# Nanobody variants against a gammaproteobacterial Rhs family protein

Target, an Rhs family protein from Gammaproteobacteria: MVSGANGGSRALQVLPEFTNGRKAFEHYAKHSKGVVLGKKGNVKAKPGGADVPEFASYDAYVGAASSFWSPSARKGILEGTRADGSILRFEPSTGYFGVMRNGKISTFFRPDGDGLKYFKDQL

Starting nanobody, numbered sequentially rather than by an antibody scheme: QLQLVESGGGLVQAGGSLRLSCTASGSTEFMGWFRQGPGKEREFVAVIFVADGKTYYVDSVKGRFTISRDNAKNTLYLQMNSLKSEDTAVYYCAAQALDSPSRLYWGKGTRVTVSS

Structure prediction before any mutation:
């Protein structure tokens, strides 16, 4: 359940979603299954394989991506904002990283290697 | 609420063919087929995106299975050729409704058994 932590808005905050089902499916395939959907209908292996295979189903992956933006009561979550207004979150305890832009999820995954460095480099 | 009704499953000998159908009650952004074999997790088989008609297949079925969609009838098909015993599974139609990218709707499934 989303809280109103980021605003003075009277409206109830809901958890964000991907922009559309195609983007949600593409990110699920890439990050949960290690598969990149090519523009010509080809399917390519993601270098390094799946980075969040623990979210084995589409619903599990998309649900995790969405609940990553739940209220900031989670201890240790880092958040930053790019100049273009994108909001980034990183959770050191799991290595999870996510980006939201214009209220929609852009991505959710676990970066390879030093996740904190990755988070800082994306700001 | 999106409803999905599958048909076309059955018993077939290895090397044979089956055609699965799934009719959706509303507009979708993508539709696809998933399957769950004995003792296995449900796995992606094929997907078609409605807006541009692009299709994707898991490697194990590429060249043998063809996903297609009749836009006017809102019906999804899976033509399965050169069937193998490892294709034995319950096949599920799945679709994402245009208004809810976080929710995937599922049919009840249709059983395909490939005997050797």
């Amino acid at each position: 359940m989303v809280s109103g932590a980021n605003g003075g808005s009277r409206a109830l905050q809901v958890l964000p979603e991907f922009t559309n089902g195609r983007k949600a499916f593409e990110h699920y395939a890439k990050h949960s299954k290690g598969v990149v959907l090519g523009k010509k209908g080809n399917v390519k292996a993601k270098p390094g394989g799946a980075d969040v295979p623990e979210f084995a189903s589409y619903d599990a992956y998309v649900g995790a991506a969405s609940s990553f933006w739940s209220p900031s009561a989670r201890k240790g979550i880092l958040e930053g904002t790019r100049a273009d207004g994108s909001i980034l979150r990183f959770e050191p305890s799991t290595g999870y990283f996510g980006v939201m832009r214009n209220g929609k999820i852009s991505t959710f995954f676990r970066p390879d290697g030093d996740g904190l460095k990755y988070f800082k480099d994306q700001l | 609420q999106l409803q999905l009704v599958e048909s076309g499953g059955g018993l077939v000998q290895a090397g044979g063919s089956l055609r699965l159908s799934c009719t959706a009650s509303g507009s979708t952004e993508f539709m696809g087929w998933f399957r769950q074999g004995p003792g296995k997790e449900r796995e992606f088989v094929a997907v078609i995106f409605v807006a541009d008609g692009k299709t994707y297949y898991v490697d194990s079925v590429k060249g043998r299975f063809t996903i297609s969609r009749d836009n006017a009838k809102n019906t999804l098909y899976l033509q399965m050729n050169s069937l193998k015993s490892e294709d034995t599974a319950v096949y599920y139609c799945a679709a994402q409704a245009l208004d809810s990218p976080s929710r995937l709707y599922w049919g009840k499934g249709t059983r395909v058994t490939v005997s050797s």

All structures and binding outcomes described here were computed, not measured.

## F to R at position 30 and S to N at position 100

The first mutant combined F to R at position 30 with S to N at position 100. Binder F30 had rested against target G21, F25 and Y58, while S100 grazed target E17. Together, the mutations made predicted binding much weaker, and the starting design remained the current lead. The mutant could not be placed reliably on the target. Burying a charge among aromatic rings was probably costly, although the two mutations were not separated.

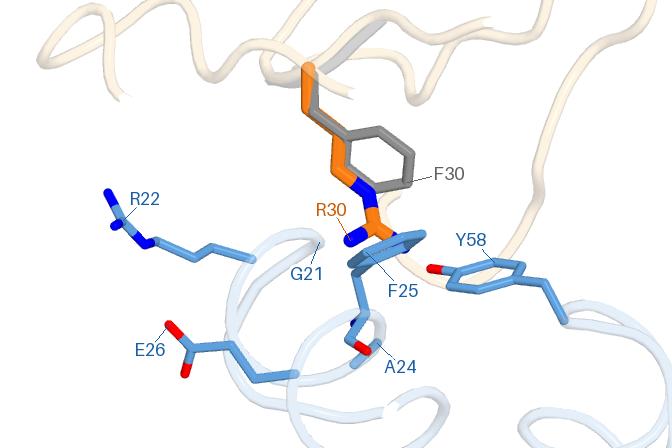
F to R at position 30, overlaid on the earlier pose, with the old side chain gray, the new one orange and target residues, including G21, F25 and Y58, blue. These views use one predicted model apiece and draw its polar contacts as dashes; some don't hold up in repeat predictions, and the text doesn't count them.

## F to H at position 30

This mutant changed only F to H at position 30, the ring contacting target G21, F25 and Y58. Relative to the current lead, it was predicted to disfavor complex formation and was dropped. No dependable binding geometry emerged. Histidine is also a flat ring, but smaller and more polar, which suggested that this patch needed a hydrophobic partner.

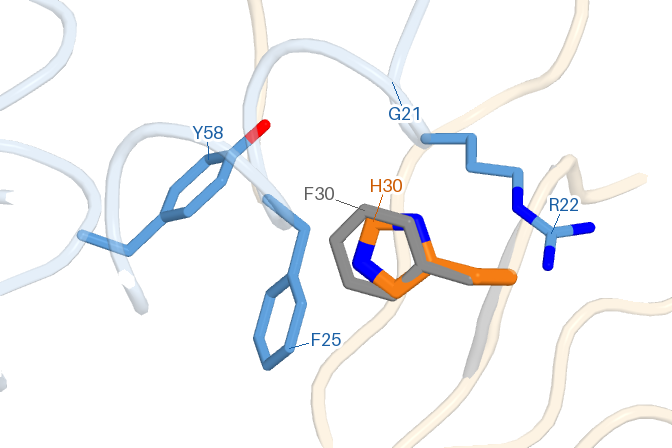
F to H at position 30, overlaid on the earlier pose beside target G21, R22, F25 and Y58.

## Q to K at position 96

Binder Q96 lay against target G21. The mutant bearing Q to K at position 96 far outperformed the current lead in the predictions and replaced it. K96 itself only brushed G21. Elsewhere, binder W106 gained a hydrogen bond to target D59, and a backbone hydrogen bond to target Y58 passed from binder P101 to S102. The benefit may have come from a resettling of this binder loop, since the lysine's own contacts did not explain it.

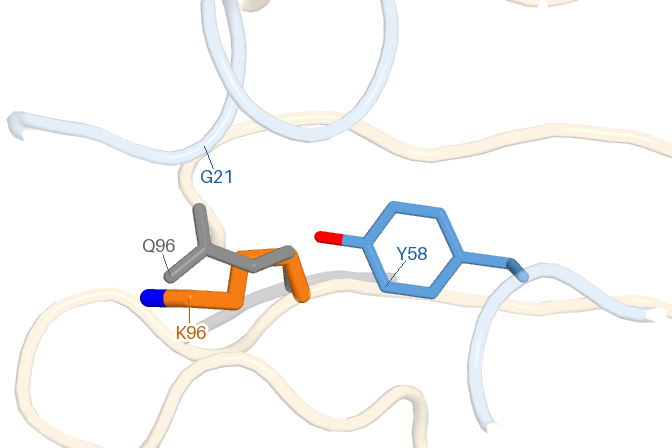
Q to K at position 96, with target G21 and Y58.

## L to W at position 104

Binder L104 leaned on target Y58 and hydrogen-bonded through its backbone to target D59. Changing L to W at position 104 made computed binding far weaker, so leucine stayed. The modelled complex was too uncertain for contacts to be read. The bulky indole may not have fitted where leucine met the target helix.

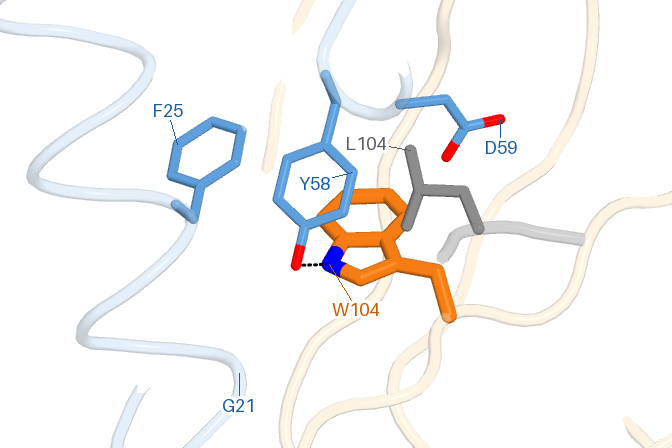
L to W at position 104, with target G21, F25, Y58 and D59.

## F to R at position 49

F to R at position 49 replaced a ring that touched target R22 and F25. The mutation appeared to strongly disfavor the modelled complex relative to the current lead and was not kept. No reliable pose was found. A likely reason was that arginine gave up aromatic packing while bringing a positive charge next to target R22.

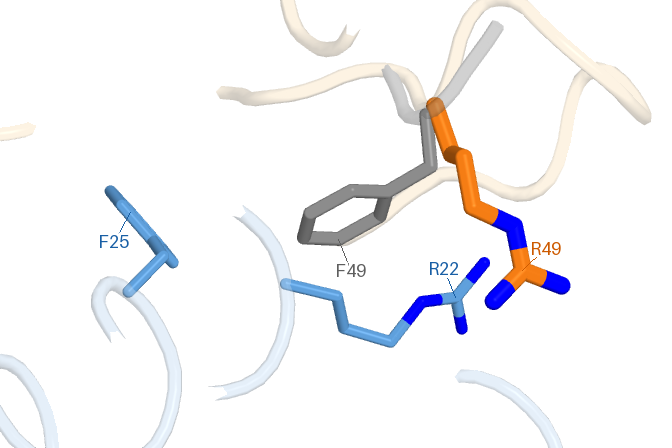
F to R at position 49, overlaid on the earlier pose beside target R22 and F25.

## S to Q at position 102

Binder S102 contacted target V62 and made a backbone hydrogen bond to target Y58. The mutant bearing S to Q at position 102 was predicted to outperform the current lead and was carried forward with K96. Q102 kept those contacts, packed against target E17 and bonded to it through the binder backbone. It also hydrogen-bonded to target S66 and the backbones of target F18 and V62. The longer amide side chain probably reached partners that serine could not.

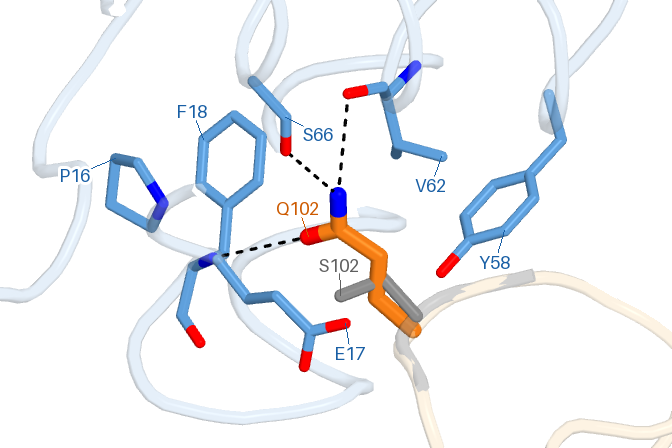
S to Q at position 102, with target E17, F18, Y58, V62 and S66.

## V to K at position 47

Binder V47 sat against target F25. Mutating V to K at position 47 made expected binding much weaker, and valine was retained. The mutant had no trustworthy placement. A long, charged side chain was presumably a poor substitute for a compact hydrophobic one beside the phenyl ring.

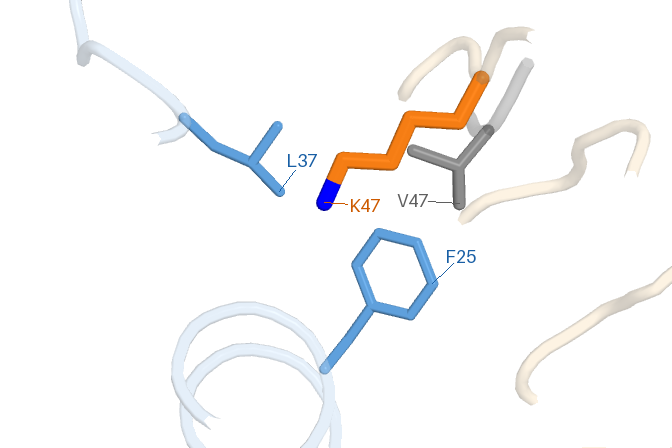
V to K at position 47, with target F25 and L37.

## L to Y at position 104

L to Y at position 104 again altered the residue that met target Y58 and D59. Compared with the current lead, it was predicted to heavily disfavor complex formation and was discarded. As with tryptophan, the bound arrangement was uncertain. Both results suggested that this site had little room for a rigid aromatic ring.

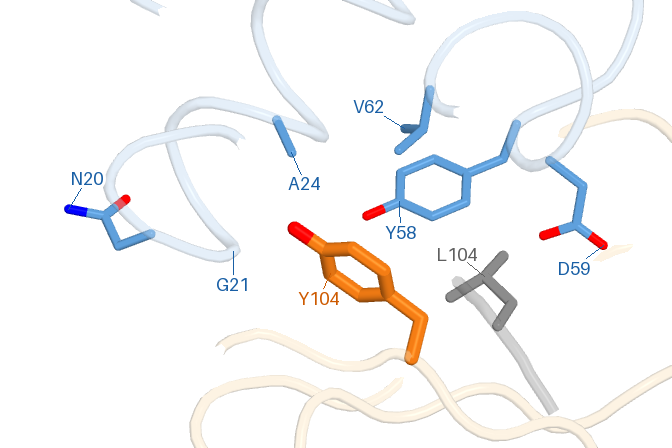
L to Y at position 104, with target residues including A24, Y58, D59 and V62.

## Y to N at position 56

Binder Y56 lay across target L37, G41 and V43 and hydrogen-bonded to the backbone of target G38. The mutant bearing Y to N at position 56 fell far short of the current lead in the predictions and was set aside.

N56 lost V43 but kept the other contacts, and new hydrogen bonds joined it to the target N42 backbone and binder Y57 to target G41. Meanwhile, binder K54 lost its bond to target K39, and binder Q102 lost those to target Y58 and V62. The added polar contacts apparently could not replace a broad ring covering the target strands.

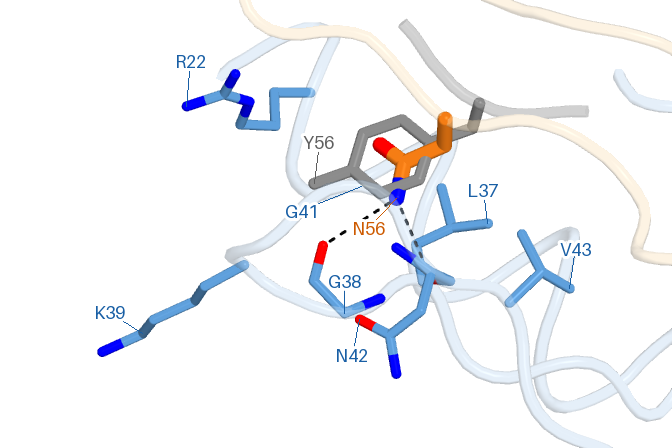
Y to N at position 56, with target residues including L37, G38, G41, N42 and V43.

## F to V at position 30 and Y to V at position 56

This mutant paired F to V at position 30 with Y to V at position 56. The first ring had contacted target G21, F25 and Y58, and the second target L37, G38, G41 and V43. The pair made predicted binding far weaker, and neither mutation was kept. No credible pose resulted. Valine was probably too short to fill in for the rings, though the loss could not be apportioned between the sites.

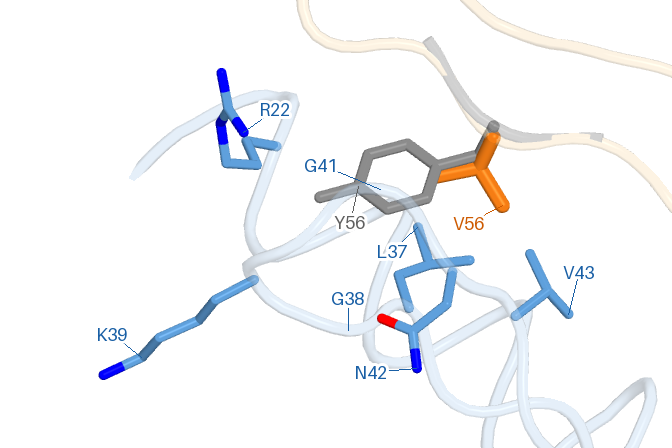
Y to V at position 56, overlaid on the earlier pose near target L37, G38, G41 and V43.

## Q to M at position 102 and L to Q at position 104

Q to M at position 102 came with L to Q at position 104. Binder Q102 had hydrogen-bonded to target E17, F18, Y58, V62 and S66, while L104 met target Y58 and D59. In the model, the pair strongly disfavored complex formation relative to the current lead, which stayed. M102 touched target E17, N20, G21, A24 and V62 without forming hydrogen bonds, whereas Q104 preserved leucine's contacts. The lost polar network was a plausible cause, but reduced hydrophobicity at position 104 could also have contributed.

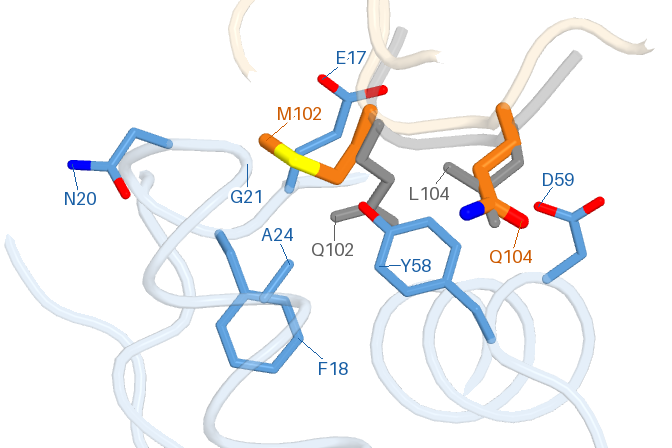
Q to M at position 102 and L to Q at position 104, with target residues including E17, F18, Y58 and D59.

## K to Q at position 96 and S to G at position 100

K to Q at position 96 restored the starting residue and was combined with S to G at position 100. Binder K96 and S100 had only skimmed target G21 and E17, respectively. This mutant outperformed the current lead in the predictions and took its place.

Q96 now hydrogen-bonded to target Y58, while G100 had no consistent target contact. Binder Y56 gained a hydrogen bond to target R22. Binder Q102 gained packing against target F18 but lost its bond to Y58 and its contacts with target V62. Glycine may have let the loop adopt a more suitable shape, but neither mutation could be credited alone.

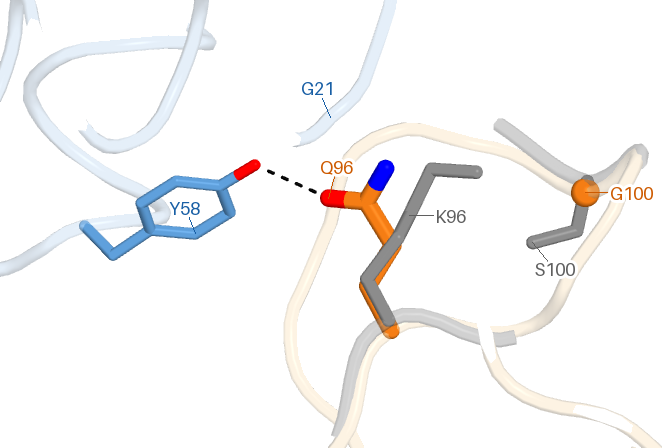
K to Q at position 96 and S to G at position 100, with target G21 and Y58.

## G to L at position 100

G to L at position 100 added a side chain where the binder made no lasting target contact. It made computed binding weaker, so glycine stayed. L100 did not engage the target either. Binder E29 lost its packing against target N20 and G21, while binder F49 picked up target L37. The effect was probably indirect, perhaps through reduced backbone freedom in the loop.

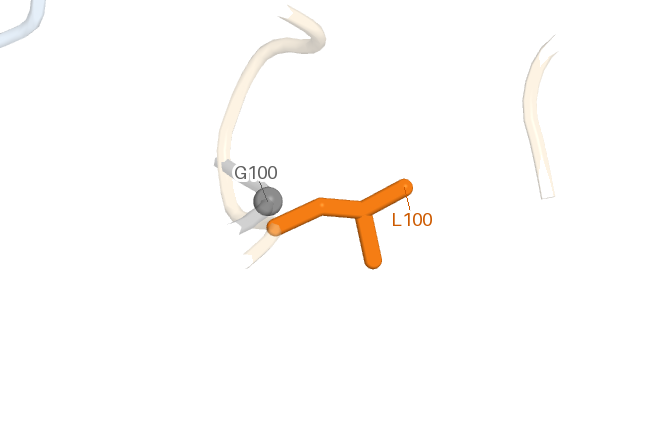
G to L at position 100, with no target residue near enough to be drawn.

## E to Y at position 29

Binder E29 rested on target N20 and G21 and hydrogen-bonded to the G21 backbone. Relative to the current lead, E to Y at position 29 was predicted to greatly disfavor complex formation and was rejected. Y29 retained only the packing against G21. A salt bridge appeared between binder E41 and target K33, and binder Q102 regained its backbone bond to target Y58. These distant changes suggested that the ring had shifted the binder's seating.

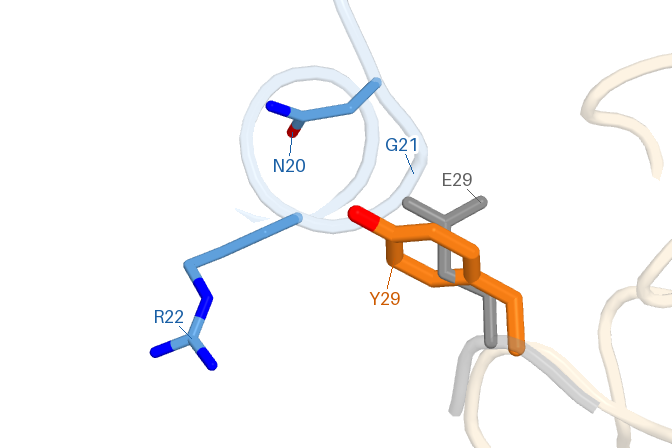
E to Y at position 29, with target N20, G21 and R22.

## E to A at position 29

E to A at position 29 shortened the same side chain beside target N20 and G21. The mutant underperformed the current lead in the model, and glutamate was kept. A29 made only glancing contact with G21, while binder F49 gained contact with target L37. Alanine and tyrosine both lost the N20 contact and the G21 hydrogen bond, so these probably mattered.

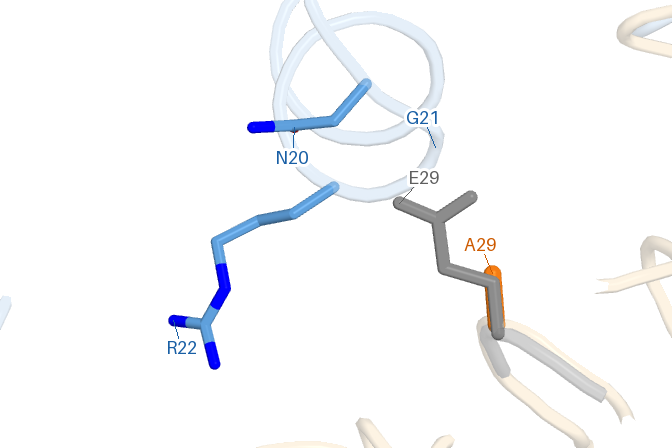
E to A at position 29, with target N20, G21 and R22.

## K to D at position 54

Binder K54 hydrogen-bonded to the backbone of target K39. Reversing its charge, K to D at position 54, left predicted binding about the same, and the current lead was unchanged. D54 gave up that bond but packed against target R22 and formed a salt bridge with it. One polar interaction seemed roughly to offset the other.

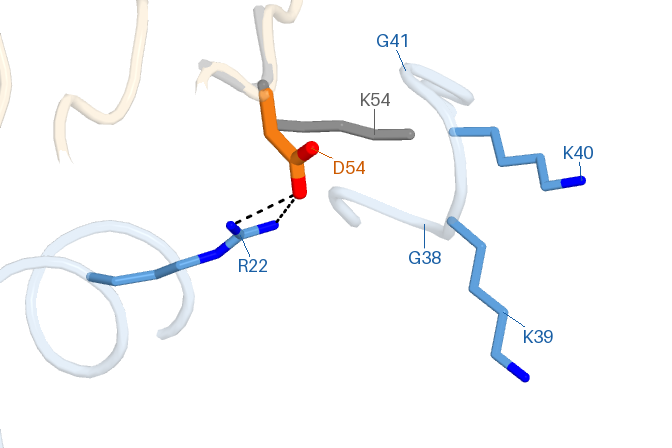
K to D at position 54, with target residues including R22 and K39.

## K to R at position 54 and Q to S at position 102

This mutant combined K to R at position 54 with Q to S at position 102. Binder K54 had bonded to the target K39 backbone, and Q102 had packed against and bonded to target E17 and F18. The pair made expected binding much weaker and was not adopted. R54 still held K39 but brought its positive charge close to target R22, which lost its hydrogen bond with binder Y56. S102 engaged E17 but no longer F18. Repulsion, shorter reach or both could have been responsible.

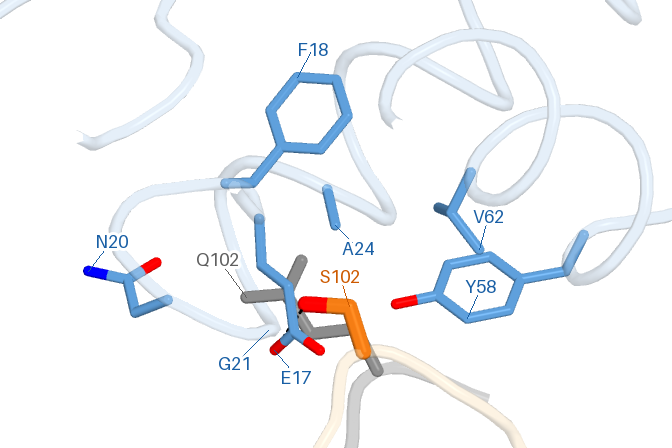
Q to S at position 102, with target residues including E17, F18, Y58 and V62.

## The resulting design and what the predictions favored

The best-ranked design was: QLQLVESGGGLVQAGGSLRLSCTASGSTEFMGWFRQGPGKEREFVAVIFVADGKTYYVDSVKGRFTISRDNAKNTLYLQMNSLKSEDTAVYYCAAQALDGPQRLYWGKGTRVTVSS

It differed from the start by S to G at position 100 and S to Q at position 102. Its predicted binding was far better, and its interface was modelled with confidence.

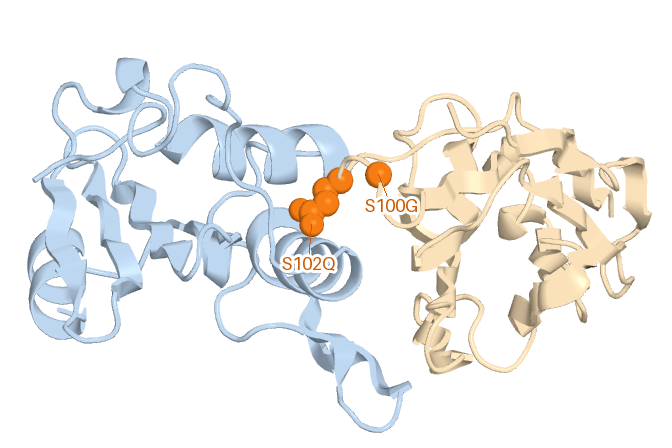
The whole final complex, with the target pale blue, the binder pale orange and the side chains that differ from the start as orange spheres.

The predictions favored hydrophobic cover over target F25 and Y58, supplied by binder F30, F44, V47, F49 and L104, although F44 was never varied. They also favored tyrosine at position 56, spanning target L37, G41 and V43 while hydrogen-bonding to target G38 and R22.

Around this core, the preferred polar residues were glutamate at position 29, beside target N20 and G21, and glutamine at 102, reaching target E17 and F18. Binder D52, also unvaried, formed a salt bridge with target R22, and position 54 accepted lysine or aspartate. Lysine at position 96 beat glutamine in the starting background, but the best design paired glutamine there with glycine at 100.

The predictions argued against positive charges at binder positions 47 and 49, polar replacements for F30, large aromatics at 104, a short side chain at 56, and alanine or tyrosine at 29.